# Tuning a minibinder against a tRNA-specific adenosine deaminase

A helical phenylalanine sits at the center of this site on the tRNA-specific adenosine deaminase from Bacteroidota, surrounded by loops that mix hydrophobic and charged side chains. An 80-residue minibinder meets it with two helices. All structures and outcomes here come from model predictions, not from experiments.

Target: MVVENDEMWMKRCLELASIAKERGKTAVGAVVIKDNEVIAEGIESSEEYPALVAHAEIIALIKATEVLGTKELSGCQMYTSVEPCFMCAYLLRETKIAEVIFGARAGQIGATNPDLPLLTTDKIARWPVQIKVRGGVLEEACMAMLKRKQA

Starting binder: GEEELRRKFIRIARRILESEEFGSPDFQFSMIALLAAARDVLPPEDFERIAETAAEAFRRTGNPFYRKIIRLIRRIIAEQ

Co-folded model of the target and the binder:
């Protein structure tokens, strides 16, 4: 059940990522889930938001806080096709979101990096809330979506 | 412990600053977020070490964003 729901939500992220790719943007999609319903979606886009906040995760967070009327997302889960970077992780920690589920890894700036797992660390006092994190959901499909177009 | 976390912050900060990909906004903004998180962890002398790395990278590459990083670090130190 939980595994089946993970793939369902990540497939939605991949659909959103495909739209970003068609627009010439980084192919990342994110959704915020509450009570088994999508309450917000994010597509990497500088058209709606300034470049600083154009990440799919940040767009989804902004929309979720607008829908719920609060920055506190403790009952919510984020699915994203790519591991949050340190910038997105900082914001995710500030919202106290309950879970983050991702597909592909983000490399050197990925916030679940064992060298410095900023998204999950319990060593920073301003972030007492622990986020549950799972990676690797549809990982190969998420990685394939990130590849440059081939001739 | 605290000393290990400090070393981890310094190590990853240097890796990002020295990356050939630092010209990308994703690396630049991740660096800013890392510095913001490090305010609770690193003393001024550790921030000075990170600033030295940024200064070396500026000299090597000419990328002006390194100067913004150095200015941010200087403000963080001043607030401590």
């Amino acid at each position: 059940m939980v595994v089946e729901n993970d793939e369902m939500w990540m497939k939605r992220c991949l659909e959103l990522a495909s739209i970003a790719k068609e627009r010439g943007k980084t192919a990342v999609g994110a959704v915020v889930i509450k009570d088994n319903e999508v309450i917000a979606e994010g597509i990497e886009s500088s058209e709606e938001y300034p470049a600083l906040v154009a990440h799919a995760e940040i767009i989804a967070l902004i929309k979720a806080t607008e829908v719920l009327g609060t920055k506190e997302l403790s009952g919510c889960q984020m699915y994203t096709s790519v591991e949050p970077c340190f910038m997105c992780a900082y914001l995710l920690r500030e919202t106290k979101i309950a879970e983050v589920i991702f597909g592909a890894r983000a490399g050197q700036i990925g916030a679940t990096n064992p060298d410095l797992p900023l998204l999950t660390t319990d060593k920073i006092a301003r972030w007492p809330v622990q986020i549950k994190v799972r990676g690797g959901v549809l990982e190969e499909a998420c990685m394939a979506m990130l590849k440059r177009k081939q001739a | 412990g605290e000393e290990e976390l400090r070393r981890k912050f310094i190590r990853i900060a240097r890796r990002i600053l020295e990356s050939e990909e630092f010209g990308s906004p994703d690396f630049q903004f991740s660096m800013i977020a890392l510095l913001a998180a490090a305010r609770d962890v690193l003393p001024p002398e550790d921030f000075e070490r990170i600033a030295e790395t940024a200064a070396e990278a500026f000299r090597r590459t000419g990328n002006p964003f390194y100067r913004k990083i150095i200015r941010l670090i200087r403000r963080i130190i001043a607030e401590q």

The binder's first helix runs past the target's Asp115, Leu116 and Lys123, while its second crosses Phe86, Met87 and Tyr90. Each trial mutates the working design, meaning the best binder so far, and is compared with it.

## Leu5Lys

This mutation brings a large predicted loss. Leu5, in the first helix, rests against the target's Lys123, and the variant cannot be placed reliably. Trading a hydrophobic contact for a positive charge beside another lysine is the likely problem.

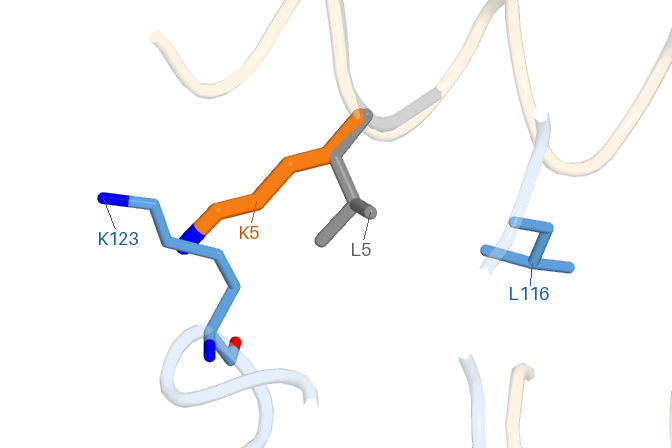
Leu5Lys laid onto the earlier pose near target Leu116 and Lys123, with the old side chain gray, the new one orange and target residues blue. Each close-up shows one of several predicted models, with close polar atoms joined by dashes; the discussion ignores those that don't recur across predictions.

## Ile12Phe + Asp40Tyr

The pair is expected to reduce affinity. Phe12 keeps isoleucine's contacts with target Phe86 and Leu116 and adds Asn113 and Asp115. Tyr40, in a binder loop, hydrogen-bonds to target Tyr90 but gives up aspartate's salt bridge to Arg126. The added contacts may not repay that lost charge pair, though neither mutation is tested alone.

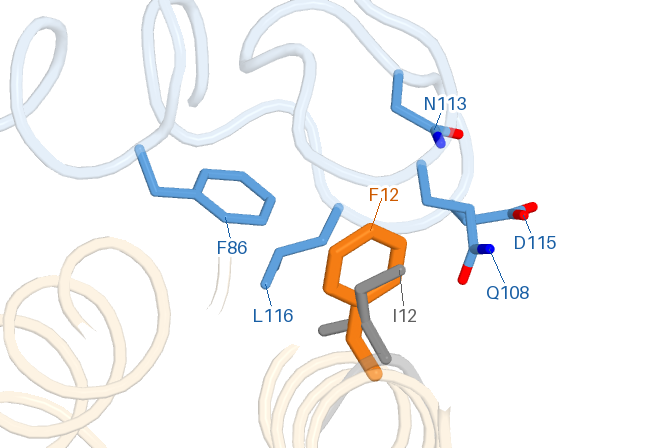
Ile12Phe with target Phe86, Gln108, Asn113, Asp115 and Leu116.

## Ile12Val + Arg15Leu + Ala36Glu

The predicted effect is negative. Val12 still touches the target's Phe86 and Leu116, and Glu36 stays against Tyr90 while adding a backbone hydrogen bond with Arg126. Leu15 makes a backbone hydrogen bond with target Gln108 but cannot replace arginine's salt bridge to Asp115. That is one plausible cost, and binder Arg39 also loses its hydrogen bond to target Tyr90.

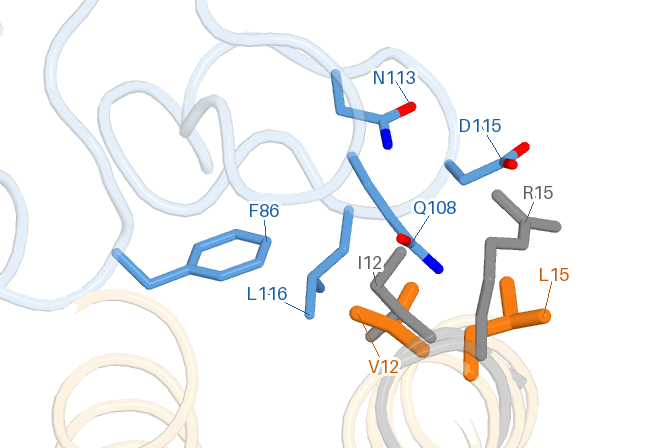
Ile12Val and Arg15Leu with target Phe86, Gln108, Asn113, Asp115 and Leu116.

## Ala36Tyr + Arg39Met + Asp40Lys

Together these are predicted to diminish binding sharply. In the working design, Ala36 and Arg39 meet target Tyr90, and Asp40 pairs with Arg126. The variant has no trustworthy binding mode, but crowding at Tyr90 and a lysine facing an arginine could both contribute.

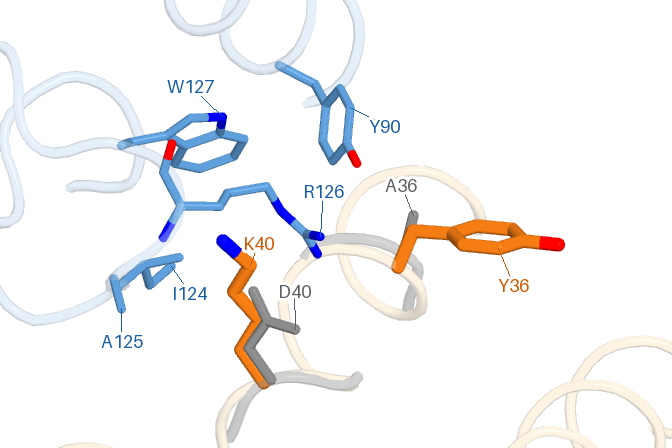
Asp40Lys and Ala36Tyr laid onto the earlier pose near target Tyr90, Ile124, Ala125, Arg126 and Trp127.

## Phe9Gln + Ala33Gly + Leu34Phe

A steep loss is predicted. Phe9 normally covers the target's Leu116 and Ile124, Ala33 fits against Phe86 and Met87, and Leu34 grazes Leu116. With the new placement uncertain, the suspects include lost hydrophobic cover, a helix loosened by glycine, and extra bulk at position 34.

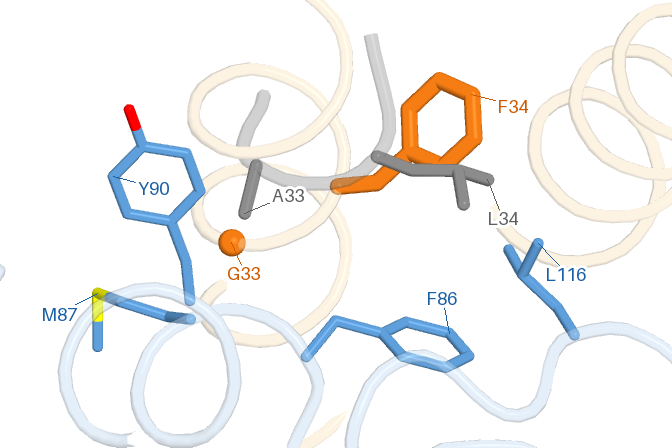
Ala33Gly and Leu34Phe with target Phe86, Met87, Tyr90 and Leu116.

## Arg39Asp

This charge reversal is expected to hurt. Arg39, in the second helix, hydrogen-bonds to target Tyr90 but sits near the like-charged Arg126, so an acid looks attractive on paper. Asp39, however, keeps no consistent contact with the target, probably because it is too short to reach either partner.

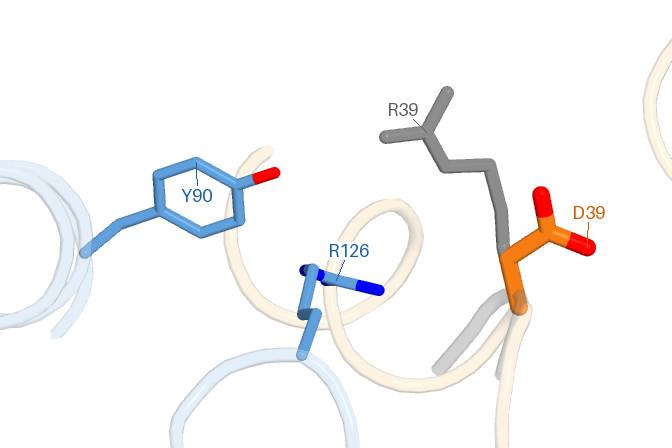
Arg39Asp with target Tyr90 and Arg126.

## Asp26Phe + Arg39Trp

The predicted effect is strongly negative. Asp26 and Arg39 hydrogen-bond to the target's His55 and Tyr90 from opposite ends of the second helix. The variant finds no dependable fit, suggesting that at least one of these polar spots suits a large aromatic poorly.

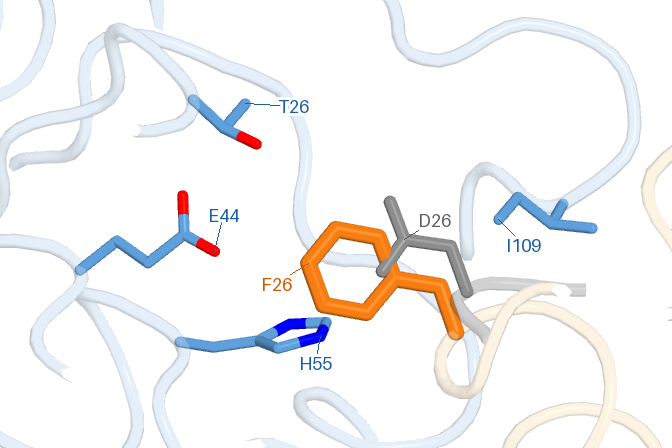
Asp26Phe with target Thr26, Glu44, His55 and Ile109.

## Phe9Leu + Arg15Asn + Asp40Gln

This combination is expected to reduce affinity greatly. It shrinks the side chain lying over target Leu116 and Ile124 and removes the charges that pair with Asp115 and Arg126. No clear binding mode survives, perhaps because several supports weaken at once.

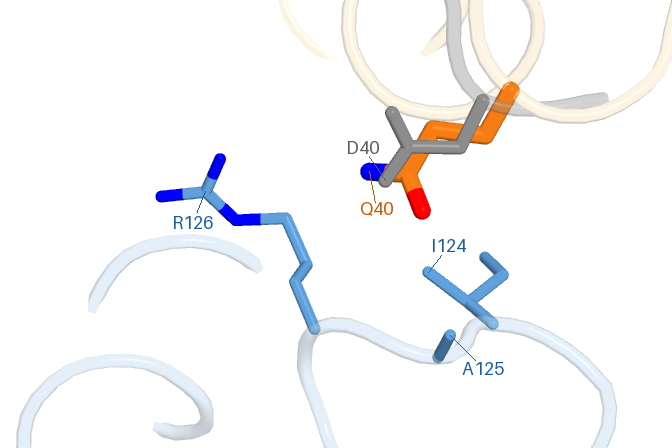
Asp40Gln with target Ile124, Ala125 and Arg126.

## Ser30Trp

On its own, this mutation gives a large predicted loss. Ser30 tucks against the target's Phe86 and Ile109 in the middle of the interface. The variant's position is unresolved, most likely because tryptophan needs far more room than this spot offers.

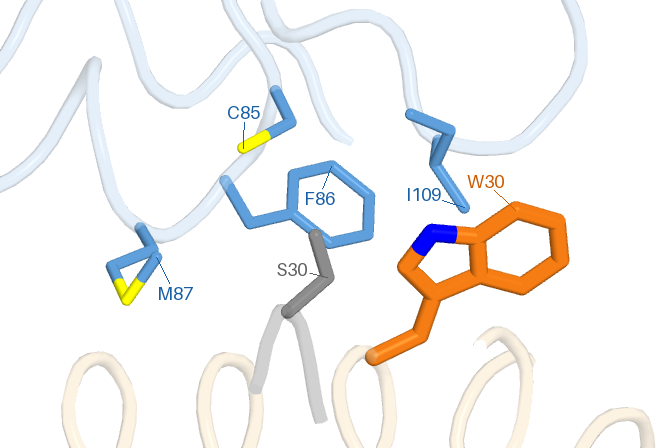
Ser30Trp with target Cys85, Phe86, Met87 and Ile109.

## Ile16Leu + Phe29Tyr

These mutations are expected to enhance affinity, and both enter the working design. Leu16 keeps isoleucine's target partners, Phe86 and Ile109, while Tyr29 keeps phenylalanine's, Leu52 and Met87. The unchanged contacts do not explain the gain. Leucine's greater helix preference or a subtly better fit may matter, but neither mutation can take the credit alone.

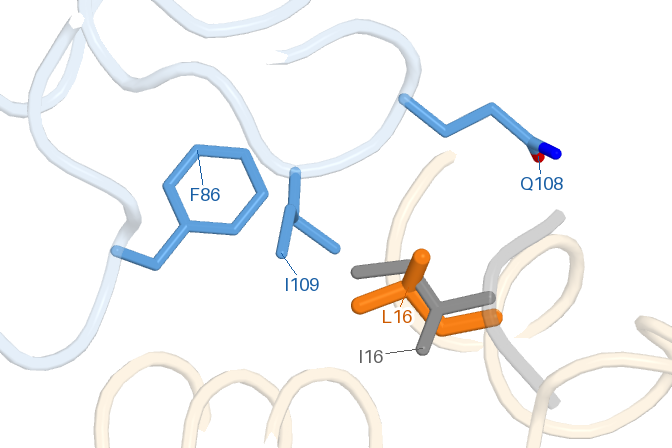
Ile16Leu with target Phe86, Gln108 and Ile109.

## Leu5Asp + Ser19Gln + Ala33Phe

This set is expected to hurt badly. Leu5 leans on target Lys123, Ser19 brushes Gln108 from a loop, and Ala33 nestles against Phe86 and Met87. The variant cannot be positioned with confidence. Phe33 may be too bulky, and Asp5 sacrifices hydrophobic surface even though its charge complements lysine.

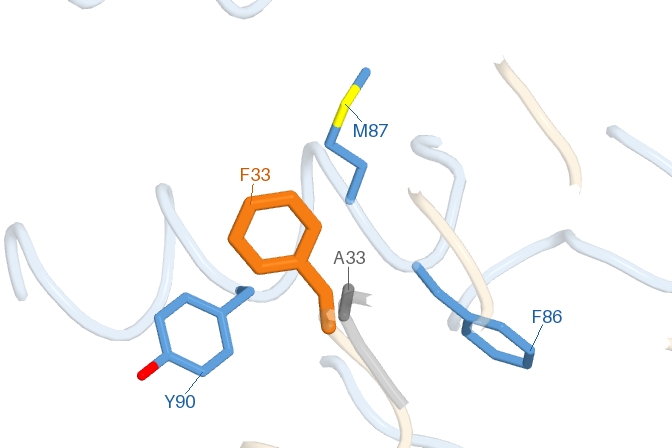
Ala33Phe with target Phe86, Met87 and Tyr90.

## Leu16Glu + Leu34Ile

A major predicted loss follows. Both leucines touch target Phe86 in the working design, and Leu16 also meets Ile109. No reliable complex emerges, and pressing glutamate's charge against that hydrophobic surface looks costly.

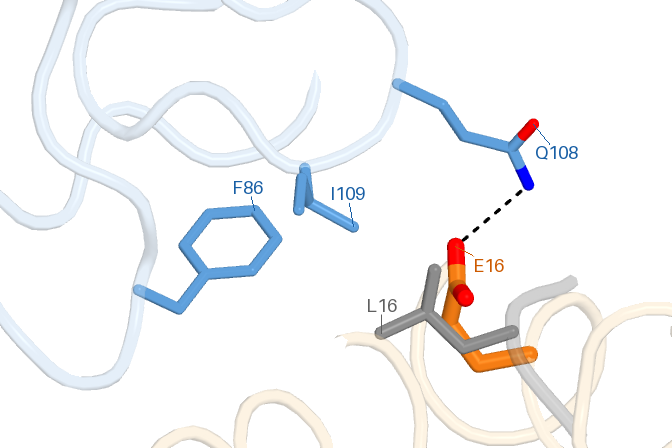
Leu16Glu with target Phe86, Gln108 and Ile109.

## Leu34Ile

Alone, this mutation is predicted to boost binding, and it is carried forward. Ile34 keeps the contact with target Phe86 and also engages Leu116, although binder Ile12 slips away from target Asp115. The branched side chain seems to fit this hydrophobic patch better. The result also points to Glu16 as the cause of the previous trial's loss.

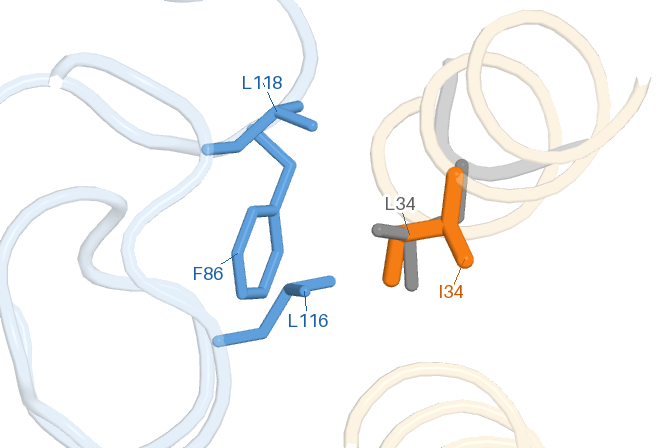
Leu34Ile with target Phe86, Leu116 and Leu118.

## Lys8Gln

The predicted effect is neutral, so the working design keeps its lysine. Lys8, in the first helix, hydrogen-bonds to the backbone of target Pro114 and touches Asp115. Gln8 drops that bond but touches both Asp115 and Leu116, apparently an even trade.

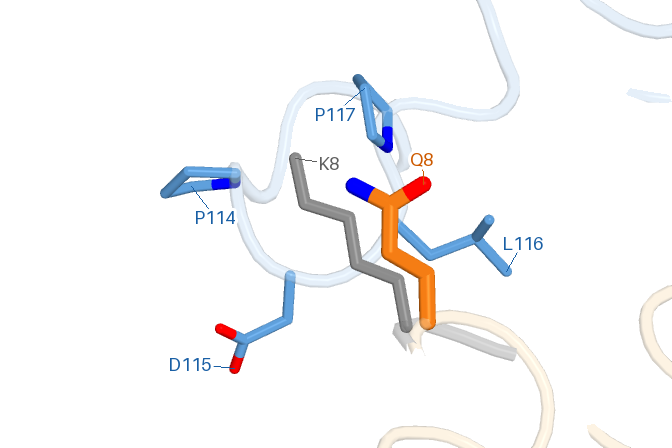
Lys8Gln with target Pro114, Asp115, Leu116 and Pro117.

## Phe27Asn + Ala37Tyr + Arg39Ser

These are predicted to diminish binding severely. Phe27 lies along the target's Gln108 and Ile109, Ala37 sits against Tyr90 and Trp127, and Arg39 hydrogen-bonds to Tyr90. The variant has no convincing placement. Losing one ring, forcing another into a tight space and shortening the arginine could each play a part.

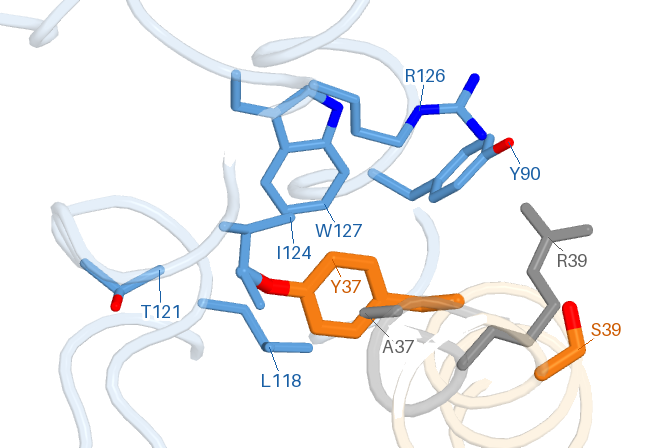
Ala37Tyr and Arg39Ser with target Tyr90, Leu118, Thr121, Ile124, Arg126 and Trp127.

## Lys8Gln + Ile12Thr + Phe27Tyr

The outcome is a predicted gain, and all three mutations are kept. Gln8 now retains the hydrogen bond to the target's Pro114 backbone while touching Asp115 and Leu116. Thr12 preserves the contacts with target Phe86 and Leu116, and Tyr27 those with Gln108 and Ile109, though binder Glu21 loses a hydrogen bond to Gln108. Since Lys8Gln alone is neutral, the gain probably needs at least one of the other mutations, but the contacts do not show which.

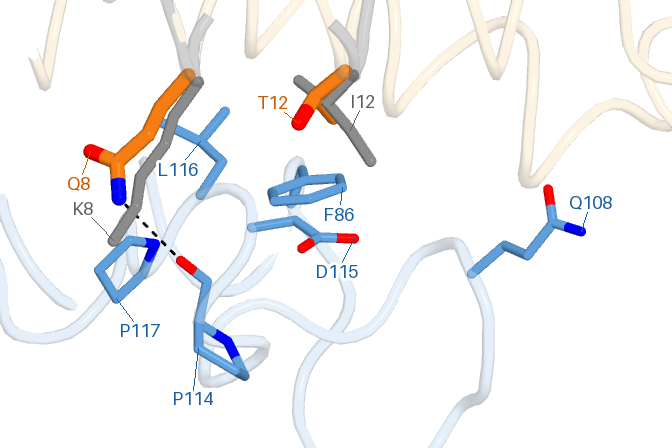
Lys8Gln and Ile12Thr with target Phe86, Gln108, Pro114, Asp115, Leu116 and Pro117.

## The resulting design

The best design carries Lys8Gln + Ile12Thr + Ile16Leu + Phe27Tyr + Phe29Tyr + Leu34Ile. It shows a large predicted gain over the start, and its interface is modelled with confidence.

Final binder: GEEELRRQFIRTARRLLESEEFGSPDYQYSMIAILAAARDVLPPEDFERIAETAAEAFRRTGNPFYRKIIRLIRRIIAEQ

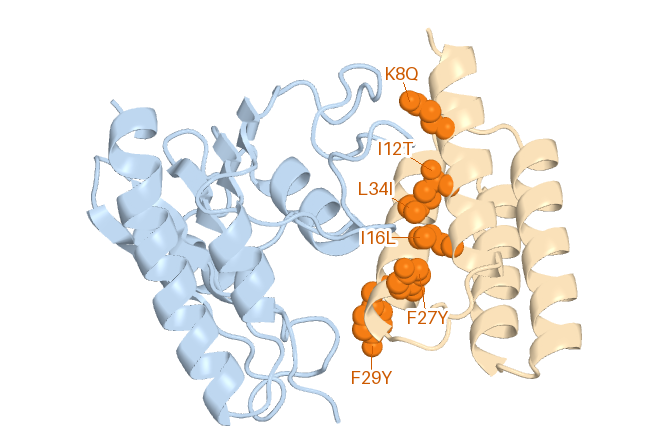
The whole final complex, with the target pale blue, the binder pale orange and side chains that differ from the start as orange spheres.

## What this target wants

The predictions favor a close, mostly hydrophobic fit over the target's Phe86, Ile109 and Leu116, supplied by binder Phe9, Thr12, Leu16 and Ile34. They also favor aromatics at binder positions 27 and 29, beside target Ile109 and Met87, and a leucine at position 5 against Lys123. Small side chains suit binder positions 30, 33, 36 and 37, where the second helix lies close to the target. That evidence is cleanest for Ser30, since the others change only in combinations.

Around the rim, the favored design pairs binder Arg15 with target Asp115, Asp40 with Arg126, and Asp26 with His55. Arginine is preferred to aspartate at binder position 39 despite the nearby positive charge.

The predictions argue against charge at binder positions 5 and 16, bulky rings at the small positions, and probably against giving up the salt bridges. What they reward here is modest reshaping of side chains that already touch the target.